# Editing an antibody Fv against the antitoxin HicB

HicB is the antitoxin of a bacterial toxin–antitoxin pair. The site considered here spans a helix, neighbouring strands and nearby loops, with a mix of polar and nonpolar side chains.

Target sequence: MPVDRYTYSVAWTSEANEHVATCLEFPSLSWLGEDEIEALRGIRSLVAETVEDMRANGEAVPAPSSARDSGQRPTE

Starting Fv, heavy (VH) and light (VL): VH: QVQLLESGAVLARPGTSVKISCKASGFSFRSPDIHWVKQRPGQGLEWIGGNLPSIPTAMYDPKFQGRVTITADTSTSTVFMELSSLRSEDTAVYYCARLGPFYFGYWGQGTLVTVSS VL: DIQMTQSPSSLSASVGDRVTITCKASQDIRNFLSWYQQKPEKAPKSLIYYATSLQDGVPSRFSGSGSGTDYTLTISSLQPEDFATYYCLQLYSRTLTFGGGTKVEIK

This is the structural model for those sequences.
Amino acid sequence: MPVDRYTYSVAWTSEANEHVATCLEFPSLSWLGEDEIEALRGIRSLVAETVEDMRANGEAVPAPSSARDSGQRPTE
Amino acid sequence: QVQLLESGAVLARPGTSVKISCKASGFSFRSPDIHWVKQRPGQGLEWIGGNLPSIPTAMYDPKFQGRVTITADTSTSTVFMELSSLRSEDTAVYYCARLGPFYFGYWGQGTLVTVSS
Amino acid sequence: DIQMTQSPSSLSASVGDRVTITCKASQDIRNFLSWYQQKPEKAPKSLIYYATSLQDGVPSRFSGSGSGTDYTLTISSLQPEDFATYYCLQLYSRTLTFGGGTKVEIK
Repeated sequence: MPVDRYTYSVAWTSEANEHVATCLEFPSLSWLGEDEIEALRGIRSLVAETVEDMRANGEAVPAPSSARDSGQRPTE
Repeated sequence: QVQLLESGAVLARPGTSVKISCKASGFSFRSPDIHWVKQRPGQGLEWIGGNLPSIPTAMYDPKFQGRVTITADTSTSTVFMELSSLRSEDTAVYYCARLGPFYFGYWGQGTLVTVSS
Repeated sequence: DIQMTQSPSSLSASVGDRVTITCKASQDIRNFLSWYQQKPEKAPKSLIYYATSLQDGVPSRFSGSGSGTDYTLTISSLQPEDFATYYCLQLYSRTLTFGGGTKVEIK
């Protein structure tokens, strides 16, 4: 499933005083968590649900950016 | 299949409040990520507010902060927008729209609110 | 808040013309931008998401380009049904911002 190959990031945000997790392929989605693991679990679950919903509605699902060569900084 | 059905047109006096609704059907209503968009006659689209998918707290454009409240009733799959202290410039069509991961994919038909001076 | 400056505010063009509409953001929005078409008395319709991705069912004459602060919607060969008002929307921040709109009129 593409969800396993999407790029996730977790960072601490002083504005919310929490950890925020994001997904490169789904830039508008985020998840706040008390710790890094909870934030990562949340965003991954949200992306999985989003992909299911998009497919049920016939929407194109983004390809994982990991389909590029290993390496480096994607884009730029 | 996916539908957003808004409540009917409203005629209101200045200084009063209006509460309009948006009923969602035809998809899984897991998170109330319904947003509201204002359009004055002959004018452009203006975002009012909405919720974040993972956070059940609504966000609002600063221009509406303090006058607008967005709430949801998950048992009826309905989202509400209440706008208080109405003014003539609040005369507009109000759309509800479902925000997906990248765009507003589904829109209600619009609710005309007319504030007579 | 992120400001979106859309230009032109209106234009007139003939069938077959190439039409270009631009949106400029007050800060980098990292391709979190979508384009909408709105015809009179109708709700907007999504055309392009994530700056460059074409919605299913939208004719291939529509395309999106740009990055950073500068984004462009192009109609390669204008058709009569393309008479409408077009809007960009930034989705980078928690508060969303539409551009001011571009009314495309058939000459």

Numbering runs sequentially along each chain. Nothing here is measured: all structures and effects are predictions. The starting design is our first lead, and the model cannot place it confidently on HicB.

## Round 1

Q: Does heavy P101->W improve predicted binding to HicB?

A: No, it makes it worse. Tryptophan replaces a small, rigid CDR-H3 residue with a large aromatic one. Neither version docks convincingly, so contacts cannot explain the drop.

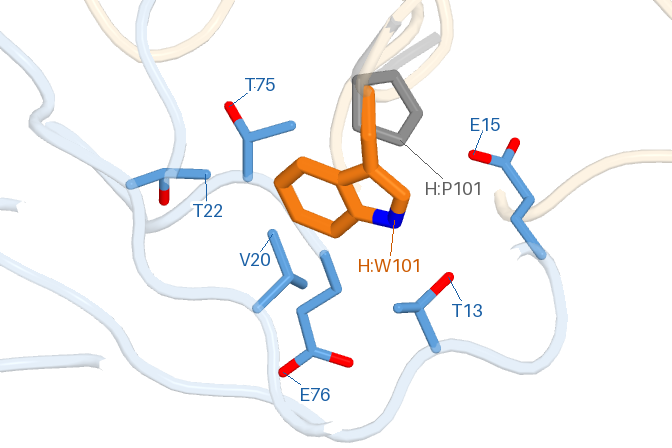
Heavy P101->W with target T13, E15, V20 and T22, the old binder overlaid on the new pose; old side chains are gray, new ones orange and target residues blue. Throughout, dashed lines are the polar contacts of just the one model drawn; a bond that most other predictions lack is treated as absent in the text.

## Round 2

Q: What is the predicted effect of heavy Y106->F / light Y49->W / light Y50->H?

A: Reduced binding. Three tyrosines, in CDR-H3, the light framework and CDR-L2 respectively, become other rings. The pose stays uncertain, and no single edit can be blamed.

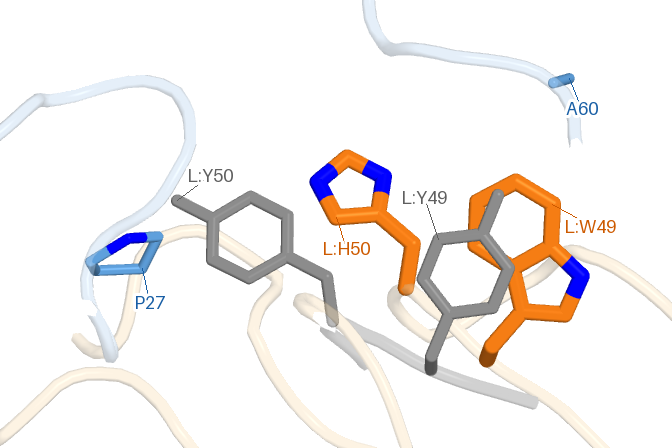
Light Y49->W / light Y50->H with target P27 and A60.

## Round 3

Q: Is heavy R30->K / heavy P101->T / light Y50->F expected to bind worse?

A: Yes, worse. CDR-H1 keeps its charge, CDR-H3 loses a proline's constraint and CDR-L2 loses a hydroxyl. Without a reliable pose, the cause remains open.

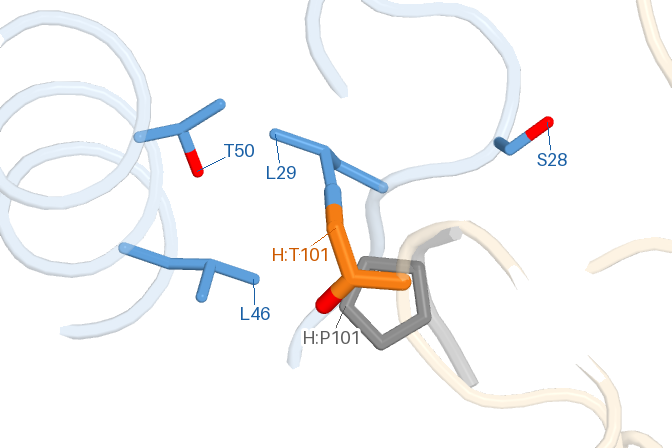
Heavy P101->T with target S28, L29, L46 and T50, the old binder overlaid on the new pose.

## Round 4

Q: Does heavy L52->I improve modelled binding?

A: No, it's roughly neutral. The CDR-H2 isoleucine only grazes target S30, and rearranging a similar hydrophobic side chain seems to offer little. The starting design remains the current lead.

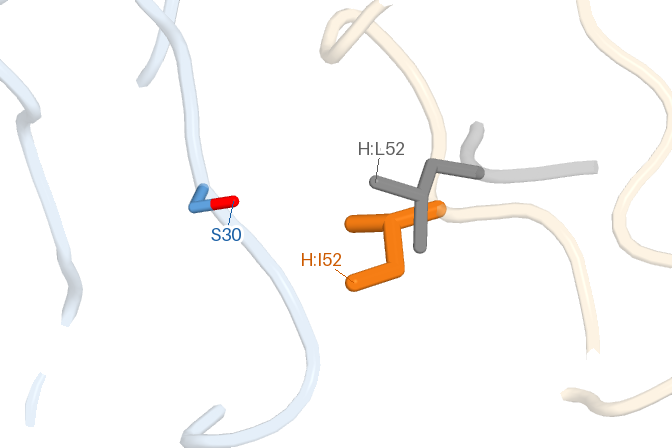
Heavy L52->I with target S30.

## Round 5

Q: What does heavy F102->R do to predicted binding?

A: It reduces it. A CDR-H3 aromatic ring gives way to a long, positive side chain, and the Fv still finds no dependable placement.

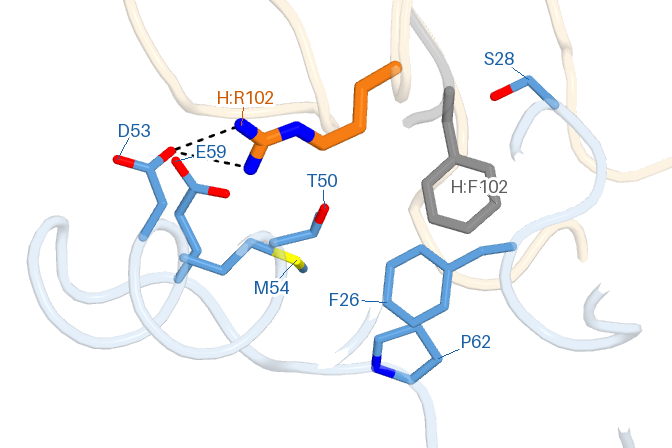
Heavy F102->R with target F26, D53, M54, E59 and P62.

## Round 6

Q: Is heavy P101->S / heavy Y103->L / heavy Y106->F predicted to bind worse?

A: Yes. CDR-H3 gives up a proline and both tyrosine hydroxyls together. Docking remains unresolved, so their effects cannot be separated.

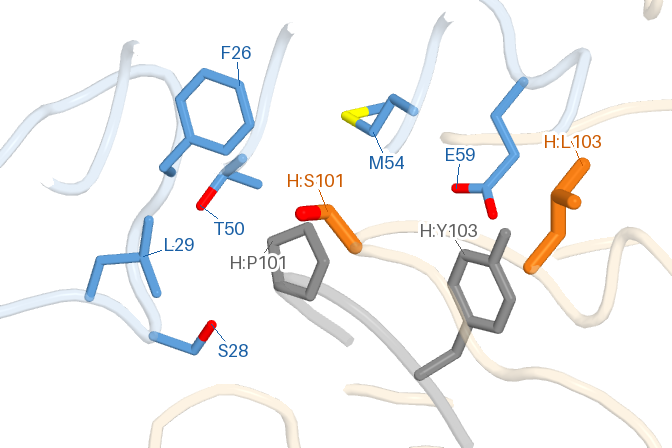
Heavy P101->S / heavy Y103->L with target F26, T50, M54 and E59.

## Round 7

Q: Does heavy P53->A improve computed binding?

A: No, it's about the same. Alanine should loosen CDR-H2, but it makes no consistent contact with HicB. The edit is not kept.

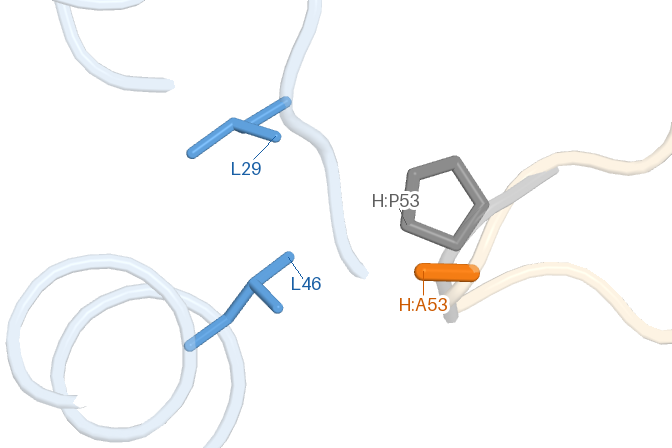
Heavy P53->A with target L29 and L46.

## Round 8

Q: How does heavy F102->N / light F32->N / light D56->H affect predicted binding?

A: It weakens it. Phenylalanines in CDR-H3 and CDR-L1 turn polar, while CDR-L2 loses a negative charge. Losing hydrophobic surface may matter, but there is no trustworthy pose to check.

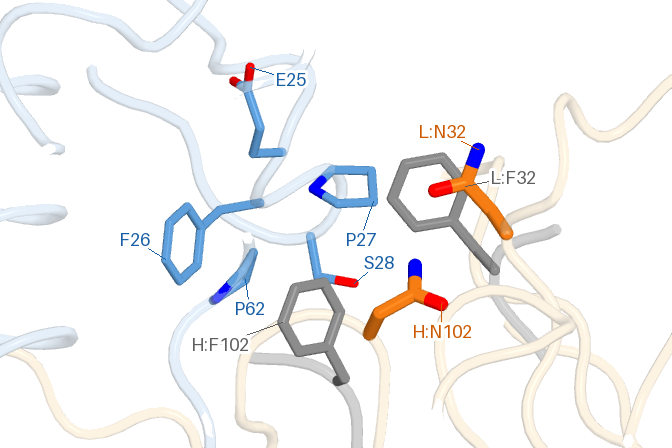
Heavy F102->N / light F32->N with target E25, F26, P27 and P62.

## Round 9

Q: Is heavy F102->H expected to bind worse?

A: Yes, worse, and the pose is again uncertain. Histidine keeps a ring but is more polar. Together with the arginine result, this suggests heavy 102 prefers a nonpolar side chain.

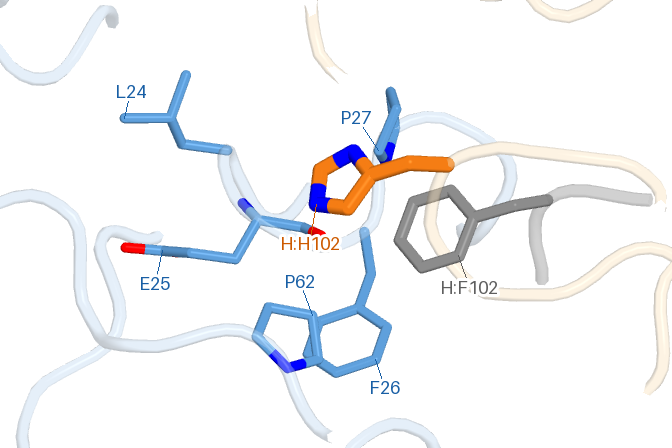
Heavy F102->H with target E25, F26, P27 and P62.

## Round 10

Q: Does heavy Y103->D improve predicted binding?

A: No, it makes it worse. A short acid replaces a CDR-H3 aromatic. It might be unwelcome on an acidic target, though no reliable contacts support that idea. The current lead is still the starting design.

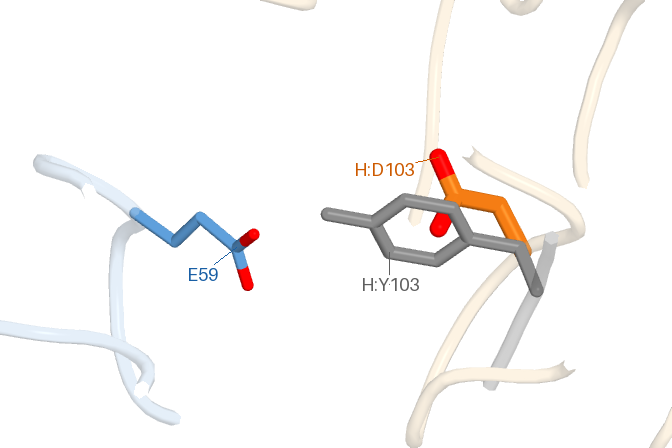
Heavy Y103->D with target E59.

## Round 11

Q: What is the predicted consequence of heavy G100->R?

A: Greatly enhanced binding, and this variant becomes the current lead. With glycine, which has no side chain, the Fv had no settled pose. Arginine now reaches from CDR-H3 to form salt bridges with target D53 and E59.

Its broad, positive guanidinium group can serve two carboxylates at once, which plausibly anchors the complex. Placement evidently matters, since arginine at heavy 102 did not help.

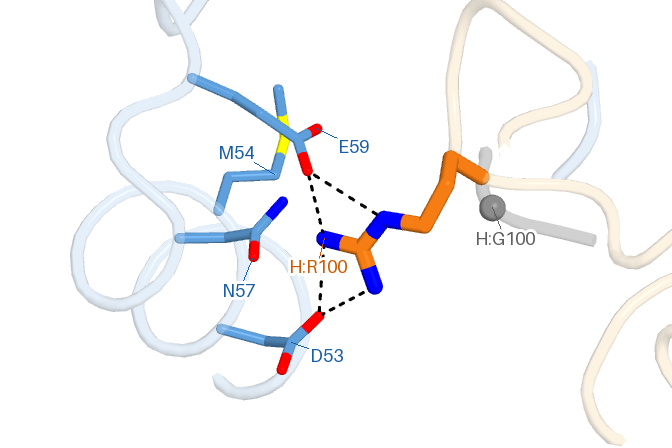
Heavy G100->R with target D53, M54, N57 and E59.

## Round 12

Q: Is heavy F102->L / light F32->K / light Y92->E predicted to bind worse?

A: Yes, far worse. Heavy F102 rests against target F26, M54 and P62; leucine keeps the last two but loses F26. Light K32 touches target E25 and P27, as the phenylalanine did, without gaining a salt bridge. Light 92, in CDR-L3, skims target P27 either way.

The contacts change too little to explain so large a drop. Bringing two new charges near target P27 could be costly, but no edit is isolated here.

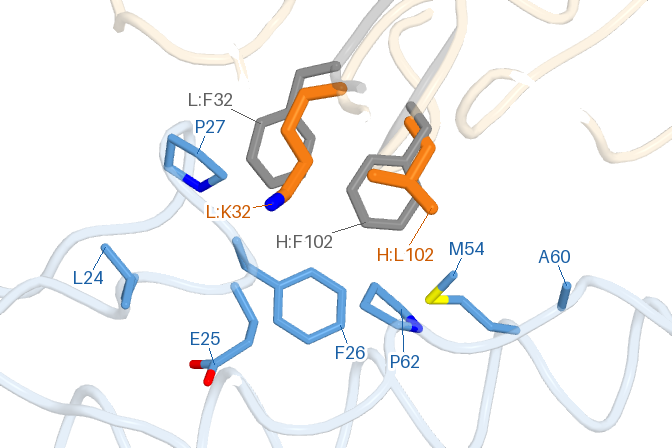
Heavy F102->L / light F32->K with target E25, F26, P27, M54 and P62.

## Round 13

Q: Does light Y92->G improve modelled binding?

A: No, it's roughly neutral. Tyrosine and glycine both just brush target P27, so the ring appears dispensable. Elsewhere, light R30 gains a hydrogen bond to the backbone of target L24, with no clear net benefit. The current lead stays.

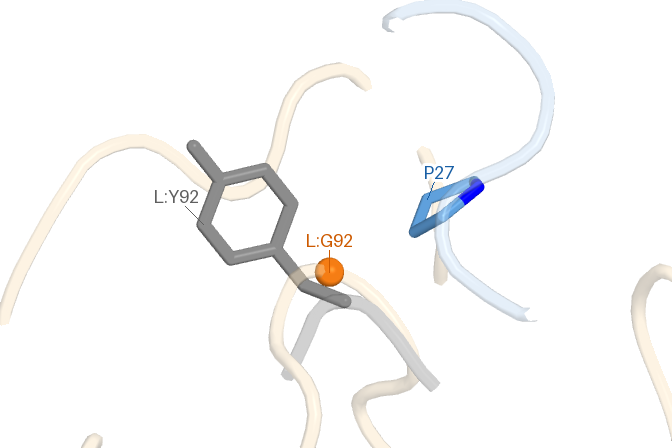
Light Y92->G with target P27.

## Round 14

Q: What is the predicted effect of heavy P56->R / heavy F102->L / light Y92->G?

A: Enhanced binding, and all three edits join heavy R100 in the current lead. In CDR-H2, heavy P56 had no lasting contact, whereas arginine forms a salt bridge with target E18. Heavy L102 again keeps target M54 and P62 while losing F26, and light G92 still skims target P27.

Elsewhere, heavy F29 now packs against target D53 and heavy R30 against target L46. Light R30 hydrogen-bonds to the target L24 backbone, and heavy P53 leaves target L29.

The new salt bridge is an attractive explanation, but heavy P56->R is never tested alone. Leucine is tolerated in this combination, which shifts suspicion for round 12 toward its light-chain edits.

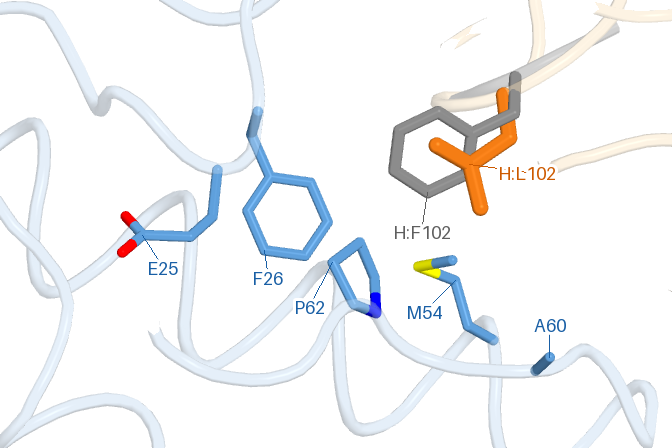
Heavy F102->L with target F26, M54, A60 and P62.

## Round 15

Q: Is heavy F29->H / heavy P101->L / light G92->M expected to bind worse?

A: Yes, far worse. In CDR-H1, histidine loses the phenylalanine's contact with target D53. Heavy L101 retains the proline's contacts with target T50 and M54 but trades target F26 for L29. Light 92 stays at the fringe of target P27.

Heavy R30 also loses its packing with target L46, and heavy S54 with target W31. The spread of losses suggests shifted loops, though the blame cannot be assigned to one edit.

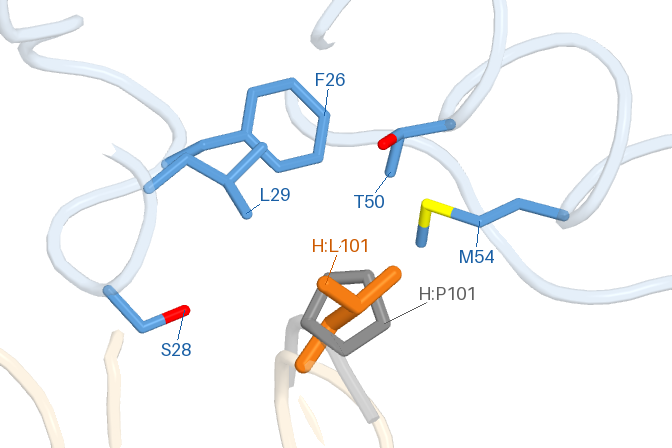
Heavy P101->L with target F26, L29, T50 and M54.

## Round 16

Q: Does heavy P32->I improve predicted binding?

A: No, it's about equal. Neither side chain at this CDR-H1 position engages HicB consistently. Heavy R30 slips off target L46, apparently at little cost, and the current lead is unchanged.

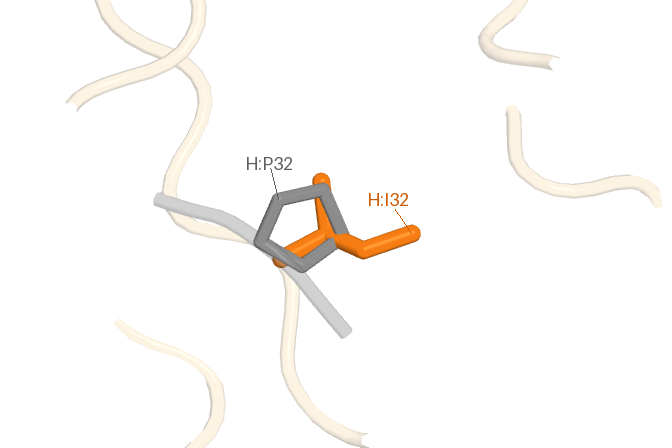
Heavy P32->I, with no target residue close enough to draw.

## The final design

The best design comes from round 14 and carries heavy P56->R / heavy G100->R / heavy F102->L / light Y92->G. It is predicted to bind far better than the start, with a confidently modelled interface.

Final sequences: VH: QVQLLESGAVLARPGTSVKISCKASGFSFRSPDIHWVKQRPGQGLEWIGGNLPSIRTAMYDPKFQGRVTITADTSTSTVFMELSSLRSEDTAVYYCARLRPLYFGYWGQGTLVTVSS VL: DIQMTQSPSSLSASVGDRVTITCKASQDIRNFLSWYQQKPEKAPKSLIYYATSLQDGVPSRFSGSGSGTDYTLTISSLQPEDFATYYCLQLGSRTLTFGGGTKVEIK

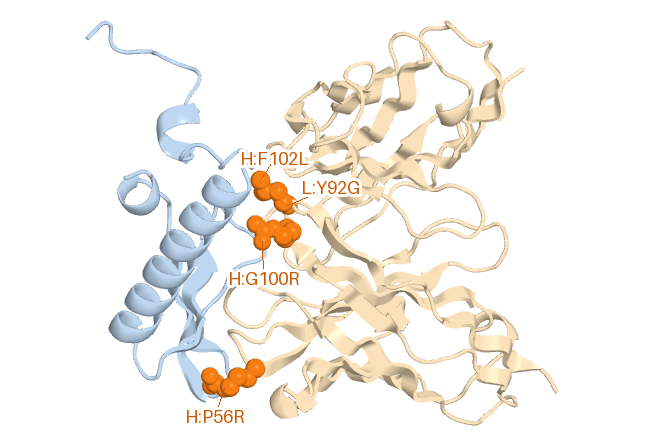
The whole final complex, with HicB pale blue, the Fv pale orange and side chains that differ from the start as orange spheres.

## What HicB wants from a binder

Above all, the predictions favor arginine at heavy 100, bridging target D53 and E59. Heavy R56 and heavy R30 add salt bridges to target E18 and E49 respectively, with less direct evidence of their worth.

Beside these charges, they favor nonpolar packing: proline at heavy 101 against target F26, T50 and M54, and leucine or phenylalanine at heavy 102 against target M54 and P62. Heavy F29 rests on target D53, heavy I55 covers target S30, W31 and L32, and heavy S54 hydrogen-bonds to the target S30 backbone.

Aromatics complete the modelled interface. Heavy Y103 hydrogen-bonds to target E59 and light Y49 to the target A60 backbone, while light Y50 meets target P62 and light F32 meets target E25 and P27. Light 92 needs no ring. Light R30 bonds to the target L24 backbone but sits near target R68, a possible repulsion.

The predictions argue against polar residues at heavy 102, aspartate at heavy 103 and replacing heavy P101, though most of that evidence comes from uncertain poses or combined edits. They also caution against charging light 32 and 92 together. Positive charge seems to pay where it reaches a target acid, with the neighbouring hydrophobic contacts preserved.